# Shaping a minibinder for an MMB_0454 family protein

The target is an MMB_0454 family protein from Mycoplasmatota: MYYIVRNHSANQAYGVHVNVFKQQIDHLLSKYEYLEVEGSSDVQVTENNNNVKVKVTFRINGNHNVSSVVKELYNGIENIVKLLITSKPENIQLNILN

The starting design is a 91-residue minibinder: MEEEEEELPSSFSIKDIIDLIRSLLEAGHELTLTAVPDEDDDKKLHVIFFSDGKPPLLVIFVISPEEALKLLKILHEEFGLPLKTKTEEKQ

Predicted complex (target, then binder):
Amino acid sequence: MYYIVRNHSANQAYGVHVNVFKQQIDHLLSKYEYLEVEGSSDVQVTENNNNVKVKVTFRINGNHNVSSVVKELYNGIENIVKLLITSKPENIQLNILN
Amino acid sequence: MEEEEEELPSSFSIKDIIDLIRSLLEAGHELTLTAVPDEDDDKKLHVIFFSDGKPPLLVIFVISPEEALKLLKILHEEFGLPLKTKTEEKQ
């Protein structure tokens, strides 16, 4: 499965495989040793194949500022998607387990 | 003999949820709050926060009904939100 992005210049197009998004997002999450990630990131290609939706499920070990964690992950995921396809993701979902 | 041993620490507290709500509201976002029972364990609720933005953010906290009640009480006390959870009847 892959995602296709068209550039404005001529008929240039390229695809980014969904696993690339998963790998980059999972790498981001791994930088936070206090996050216990459940499974791998869920990255779904949108209906028109021009964007992705991102869902991440994790538990926070220890006493950490949840607002800071949410902001950091939101911004980090947004930056990853922007780097890969030059667009913000369609949405971001964070499932925080207790 | 012994009943309960020391419990594992929680991933988050009700205060952490309140702090997130405050942060999003201070940033000017609109929040929608909803609660859905867990598919496998009806003693758990998924409290879902939808924050408008670009991209939209969905945050889900899994808590007990008792914790959900505490959350609603605090939302009233801290933010002055009414405790009438259901202004208008169901659909």
């Amino acid at each position: 499965m892959y995602y296709i992005v068209r550039n404005h210049s001529a008929n240039q197009a390229y695809g980014v495989h969904v696993n690339v998004f998963k790998q980059q997002i999972d790498h981001l999450l791994s930088k936070y040793e206090y996050l216990e990630v459940e499974g791998s990131s869920d990255v779904q290609v949108t209906e028109n194949n021009n964007n992705v939706k991102v869902k991440v499920t994790f538990r926070i070990n220890g006493n950490h500022n949840v607002s800071s964690v949410v902001k950091e992950l939101y911004n980090g995921i947004e930056n990853i998607v922007k780097l890969l396809i030059t667009s913000k993701p369609e949405n971001i979902q964070l499932n925080i387990l207790n | 003999m012994e009943e309960e041993e020391e419990e594992l620490p929680s991933s988050f507290s009700i205060k952490d949820i309140i702090d997130l709500i405050r942060s999003l509201l201070e940033a000017g976002h609109e929040l929608t709050l909803t609660a859905v029972p867990d598919e496998d364990d009806d003693k758990k609720l998924h409290v879902i926060f939808f924050s408008d933005g670009k991209p939209p953010l969905l945050v889900i906290f899994v808590i007990s009904p008792e914790e959900a009640l505490k959350l609603l009480k605090i939302l009233h006390e801290e933010f002055g939100l009414p405790l009438k959870t259901k202004t208008e009847e169901k659909q």

The site includes a target strand running from Asn91 to Ile96, the loops around it, and a helix bearing Val66, Ser67, Val70, Lys71 and Tyr74. The binder pairs its third strand with that strand, lays its first helix against the target's helix, and reaches toward the target's C-terminus with a loop. All structures and binding outcomes here are computed, not measured.

## The paired strands and their neighbors

What follows from changing Phe12 to Tyr and Leu58 to Thr? The binder's loop residue Phe12 rests against the target's Ile96, Leu97 and Asn98, while Leu58 pairs with the target's strand and touches its Gln93.

This mutant is predicted to improve binding and becomes the best design so far. Tyr12 keeps the ring's contacts and adds a hydrogen bond to the target's Ile96 backbone. Thr58 keeps the old contacts, and the binder's Val62 shifts its backbone bond from the target's Ile96 to Asn98. The added bond may help, though neither replacement is tested alone.

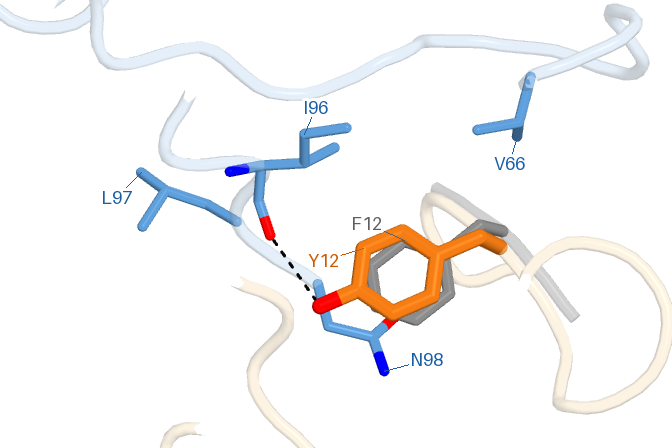
Phe12 to Tyr beside the target's Ile96, Leu97 and Asn98, with the old side chain gray, the new one orange and target residues blue. Throughout, dashed lines are the polar contacts of just the one model drawn; a bond that most other predictions lack is treated as absent in the text.

How does the design fare with Leu20 to Tyr and Phe61 to Gln? The binder's Leu20 touches the target's Ser67 and Val70, and Phe61 touches the target's Val66 and Ile96.

The pair is predicted to impair binding severely, and no reliable pose emerges. Both replacements bring polar groups to a largely hydrophobic patch, so either could be responsible.

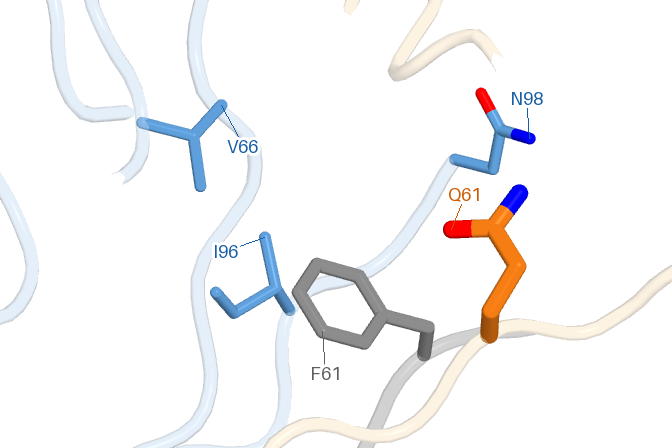
Phe61 to Gln, overlaid on the earlier pose, near the target's Val66 and Ile96.

What does Leu57 to Ile do? This binder strand residue sits among the target's Tyr74, Ile92 and Leu94.

It is predicted to impair binding greatly, leaving the binder's placement uncertain. Isoleucine is as large as leucine but branches next to the backbone, which suggests that this pocket selects for shape as well as hydrophobicity.

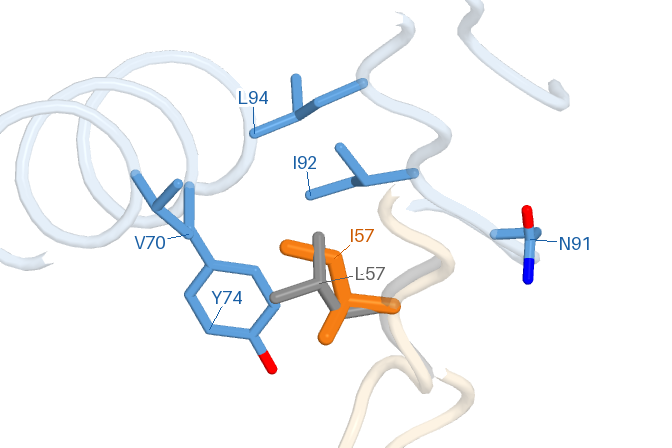
Leu57 to Ile among the target's Tyr74, Ile92 and Leu94.

What about Ser11 to Tyr with Thr58 to Trp? The binder's Ser11 hydrogen-bonds to the target's Asn98 and the backbone of its Ile60 and Leu97. Thr58 lies in the paired strand, beside the target's Gln93.

Together they are predicted to impair binding. Trp58 preserves the strand contacts, while Tyr11 leans on the target's Arg59, Ile60, Asn61 and Asn98 without serine's hydrogen bonds. Losing those bonds is a plausible cost, although tryptophan may contribute.

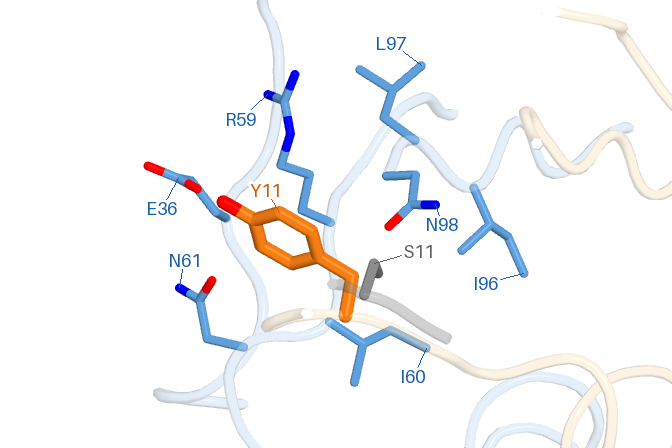
Ser11 to Tyr near the target's Arg59, Ile60, Asn61 and Asn98.

What happens with Val59 to Pro? The binder's Val59 lies mid-strand, against the target's Ile96.

Proline is predicted to impair binding sharply, and the complex has no dependable pose. With a constrained backbone and no amide hydrogen, it probably distorts the strand that docks onto the target.

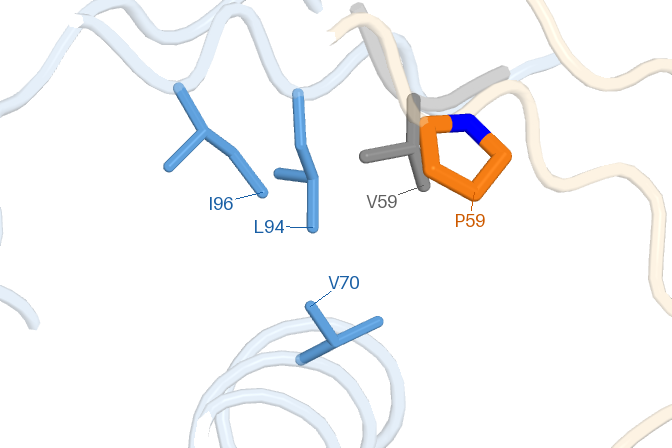
Val59 to Pro near the target's Val70, Leu94 and Ile96.

How do Ser11 to Leu and Leu57 to Val fare? The binder's serine bonds to the target's Ile60, Leu97 and Asn98, and its leucine meets the target's Tyr74, Ile92 and Leu94.

This mutant is predicted to impair binding heavily and cannot be placed with confidence. Valine branches early, as isoleucine does, and may likewise misfit the pocket. The lost serine hydroxyl could also matter.

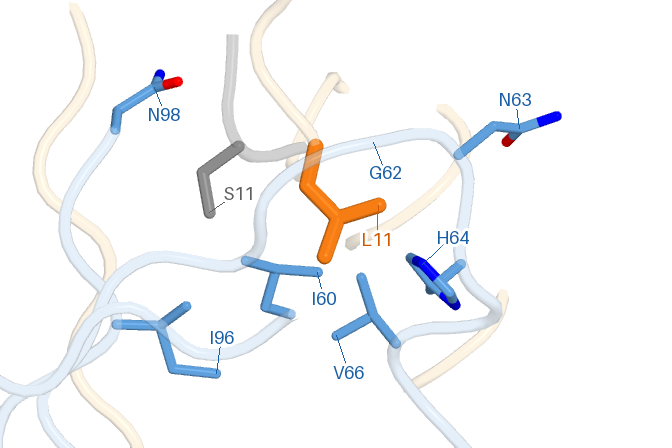
Ser11 to Leu, overlaid on the earlier pose, near the target's Ile60, Gly62 and Asn98.

What is the effect of Ser11 to Phe with Lys54 to His? Ser11 ties the binder's loop to the target's Ile60, Leu97 and Asn98, while Lys54 bonds through its backbone to the target's Lys88.

The combination is predicted to impair binding. His54 retains its bond, but Phe11 keeps only a backbone link to the target's Ile60. Suspicion again falls on the missing serine, without proof.

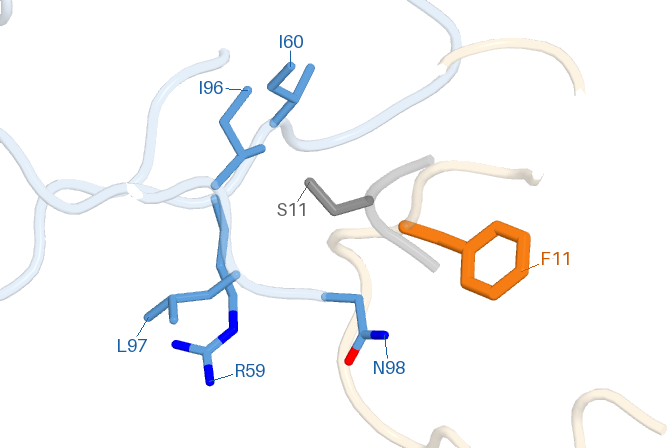
Ser11 to Phe near the target's Ile60, Leu97 and Asn98.

## The facing helices and nearby contacts

What comes of Leu24 to Phe? Leu24, in the binder's first helix, has no lasting contact with the target.

The replacement is predicted to improve binding and is carried forward. Phe24 reaches the target's Lys71, and the binder's Val59 now also touches the target's Leu94. The larger ring probably fills space at the edge of the interface, where lysine's hydrocarbon stem offers a surface.

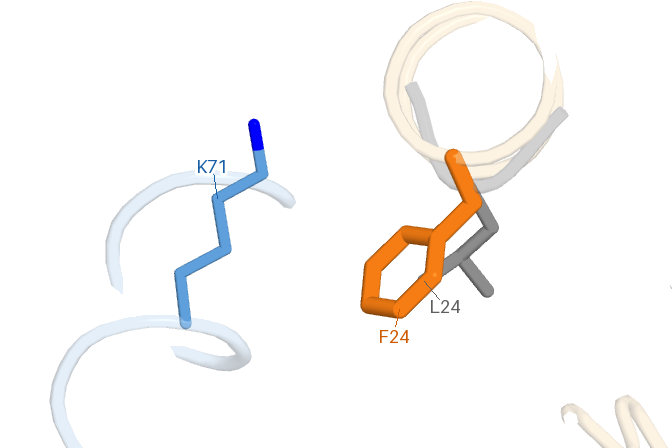
Leu24 to Phe beside the target's Lys71.

How does Ser11 to Tyr behave alongside Leu20 to Lys? The binder's Ser11 bonds to the target's Ile60, Leu97 and Asn98, and Leu20 covers the target's Ser67 and Val70.

These replacements are predicted to impair binding drastically, with no trustworthy pose. The earlier mutant containing Tyr11 suffers less, hinting that a charge against the target's Val70 is costly, though the two mutants differ elsewhere too.

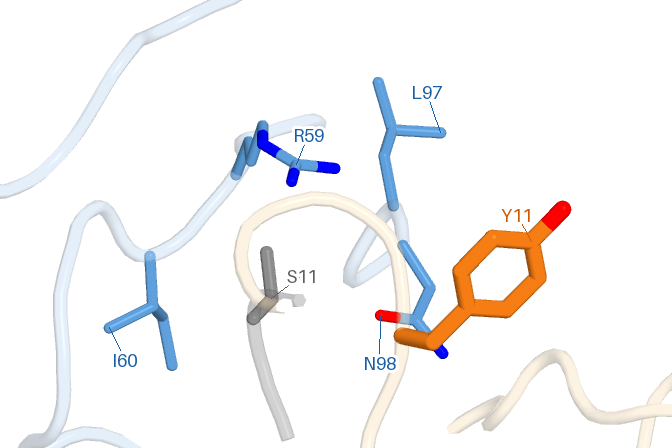
Ser11 to Tyr, overlaid on the earlier pose, near the target's Arg59, Ile60 and Asn98.

What results from Ser23 to Val and Val62 to Ile? The binder's Ser23 hydrogen-bonds to the target's Lys71, and the backbone of Val62 bonds to the target's Asn98.

Predicted to improve binding, this mutant becomes the best design so far. Val23 exchanges its bond for packing against the target's Ser67 and Lys71, while Ile62 keeps its backbone bond. The binder's Phe24 also reaches the target's Val70, and Asp19 bonds to the target's Ser67. A snugger fit between the helices may explain the gain, but credit cannot be divided.

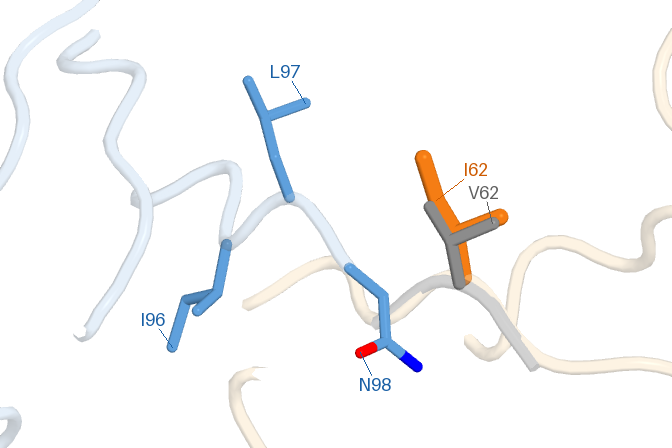
Val62 to Ile beside the target's Ile96, Leu97 and Asn98.

What does Phe61 to Tyr bring? The binder's ring lies against the target's Val66 and Ile96.

The added hydroxyl is predicted to impair binding greatly. Tyr61 still touches the target's Ile96 but loses Val66. Taken with the glutamine mutant, this suggests a spot that tolerates polar groups poorly.

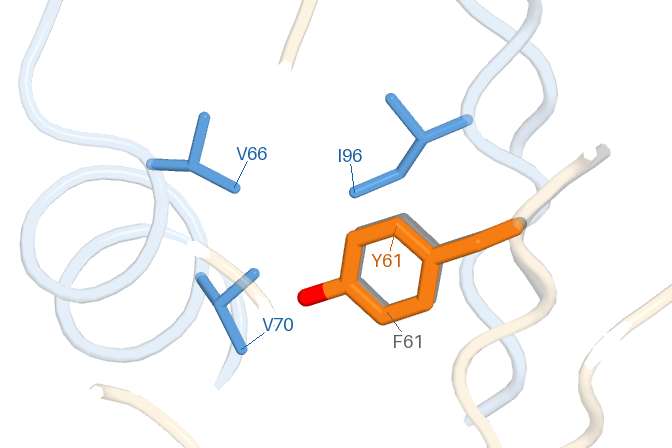
Phe61 to Tyr near the target's Val66, Val70 and Ile96.

## The loops and the strand edge

Does Leu8 to Asn matter? This binder loop residue makes no regular contact with the target.

The mutant is predicted to leave binding about the same and is not kept. Asn8 also stays clear of the target, which probably explains the indifference.

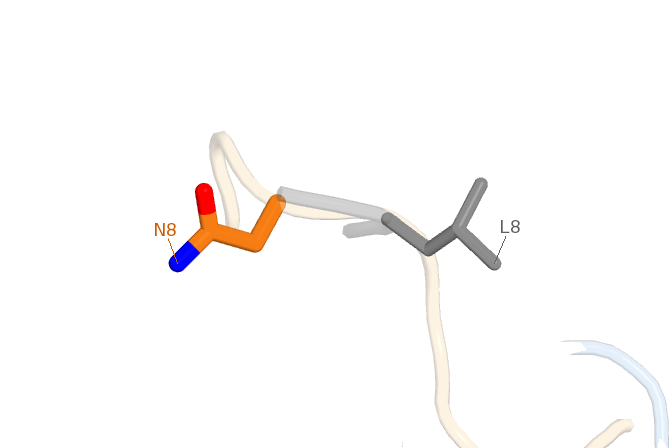
Leu8 to Asn, with the old binder overlaid on the new pose and no target residue close enough to draw.

What follows from Tyr12 to Arg? The binder's tyrosine lies against the target's Ile96, Leu97 and Asn98, and bonds to the backbone of that Ile96.

Arginine is predicted to impair binding severely. It bonds instead to the backbone of the target's Ile60 and Gly62, and the binder's Ser11 loses its hold on the target's Ile60 and Leu97. The new bonds apparently cannot make up for the ring's packing and the disturbed neighbor.

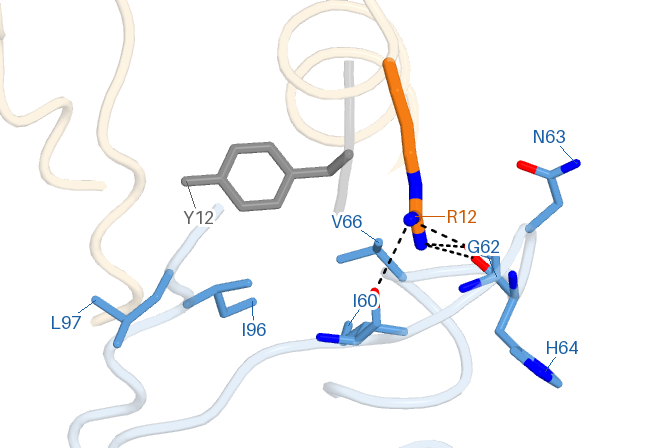
Tyr12 to Arg near the target's Ile60, Gly62 and Ile96.

How do Glu6 to Pro and Pro56 to Lys play out? The binder's Glu6 has no stable target contact, while Pro56 makes a backbone bond with the target's Ile92.

Predicted binding is essentially unchanged, so neither is retained. Pro6 stays out of contact. Lys56 adds a backbone bond to the target's Glu90 and touches its Asn91, but the binder's Val23 and Phe24 lose some packing. These gains and losses may cancel.

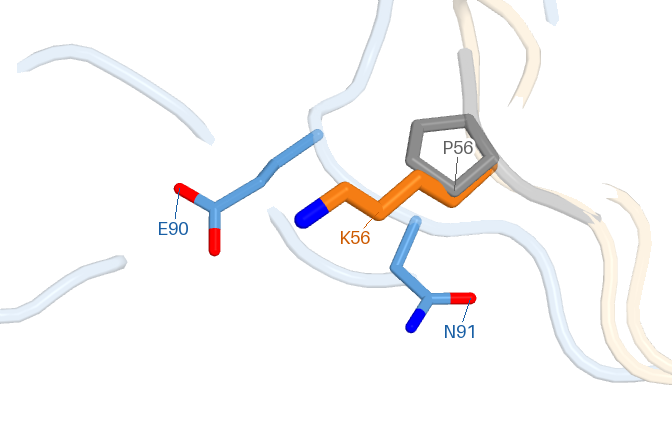
Pro56 to Lys beside the target's Glu90 and Asn91.

What happens with Ile60 to Ala? The binder's Ile60 pairs with the backbone of the target's Leu94 and Ile96 and touches its Asn95.

This replacement is predicted to impair binding markedly, by a wide margin. Ala60 has the same partners, so the contacts do not explain it. Isoleucine favors strands and may help hold this one in shape.

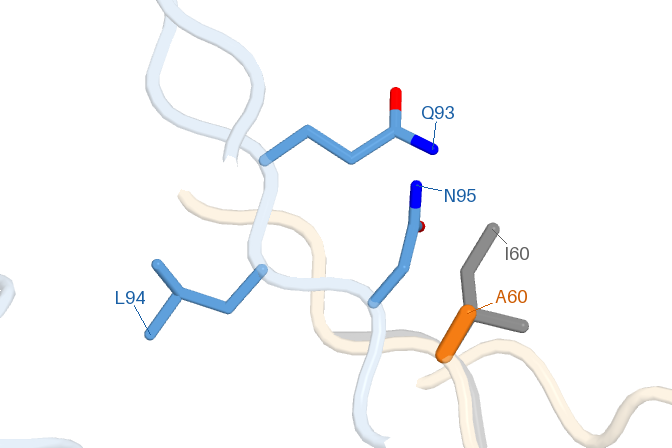
Ile60 to Ala opposite the target's Gln93, Leu94 and Asn95.

What about Pro55 to Trp? This binder loop residue nestles among the target's Tyr74, Glu78, Lys88, Pro89 and Ile92, with a backbone bond to that tyrosine.

Tryptophan is predicted to impair binding. It loses the bond and lies along the target's Lys71, Tyr74 and Asn75, probably because it is too bulky for proline's niche.

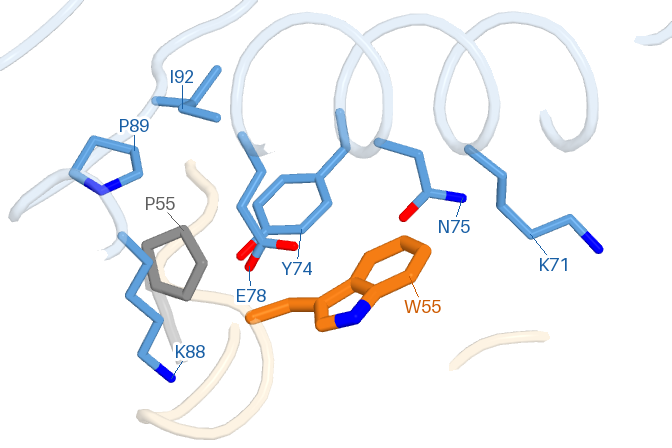
Pro55 to Trp near the target's Lys71, Tyr74, Asn75 and Pro89.

How does the design respond to Ile60 to Gln with Glu67 to Met? The binder's Ile60 faces the target's Leu94, Asn95 and Ile96, while Glu67, in the binder's second helix, makes no steady contact.

The mutant is predicted to impair binding greatly. Gln60 keeps the same partners and Met67 gains none, leaving the cause unclear. The alanine result points toward the loss of isoleucine, though methionine is not ruled out.

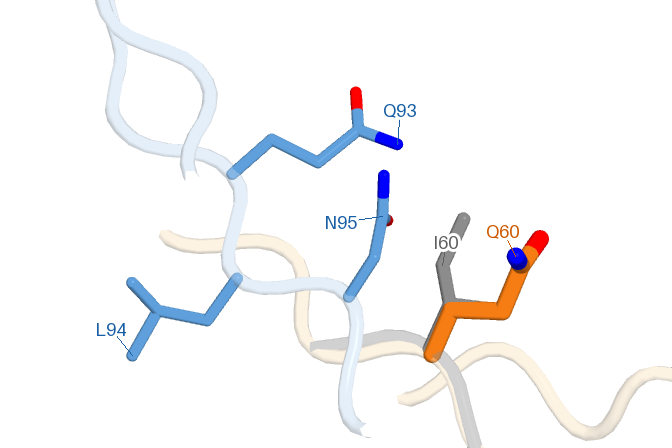
Ile60 to Gln opposite the target's Gln93, Leu94 and Asn95.

## What the target wants

The best design overall carries Phe12 to Tyr, Ser23 to Val, Leu24 to Phe, Leu58 to Thr and Val62 to Ile. It has a confidently modelled interface and is predicted to bind far better than the starting design.

Its sequence is: MEEEEEELPSSYSIKDIIDLIRVFLEAGHELTLTAVPDEDDDKKLHVIFFSDGKPPLTVIFIISPEEALKLLKILHEEFGLPLKTKTEEKQ

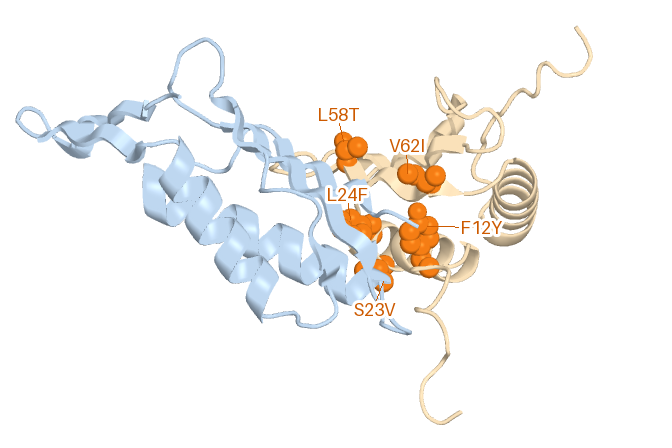
The final complex, with the target pale blue, the binder pale orange and side chains that differ from the start as orange spheres.

The predictions favor an unbroken binder strand paired with the target's Ile92 to Ile96. Along it, they favor leucine at 57 for the pocket by the target's Tyr74, valine over proline at 59, isoleucine at 60, and phenylalanine at 61 against the target's Val66 and Ile96. On the binder's helix, they favor hydrophobic side chains at 20, 23 and 24, facing the target's Ser67, Val70 and Lys71. In the binder's loops, they favor an aromatic ring at 12, a compact proline at 55 and probably a small hydrogen-bonding serine at 11. Evidence for 11, 20 and 23 comes only from paired replacements.

The changes to avoid in the binder, by these predictions, are early branching at 57, proline within the strand at 59, a small or polar residue at 60, polar groups at 20 or 61, arginine at 12, and bulk at 11 or 55.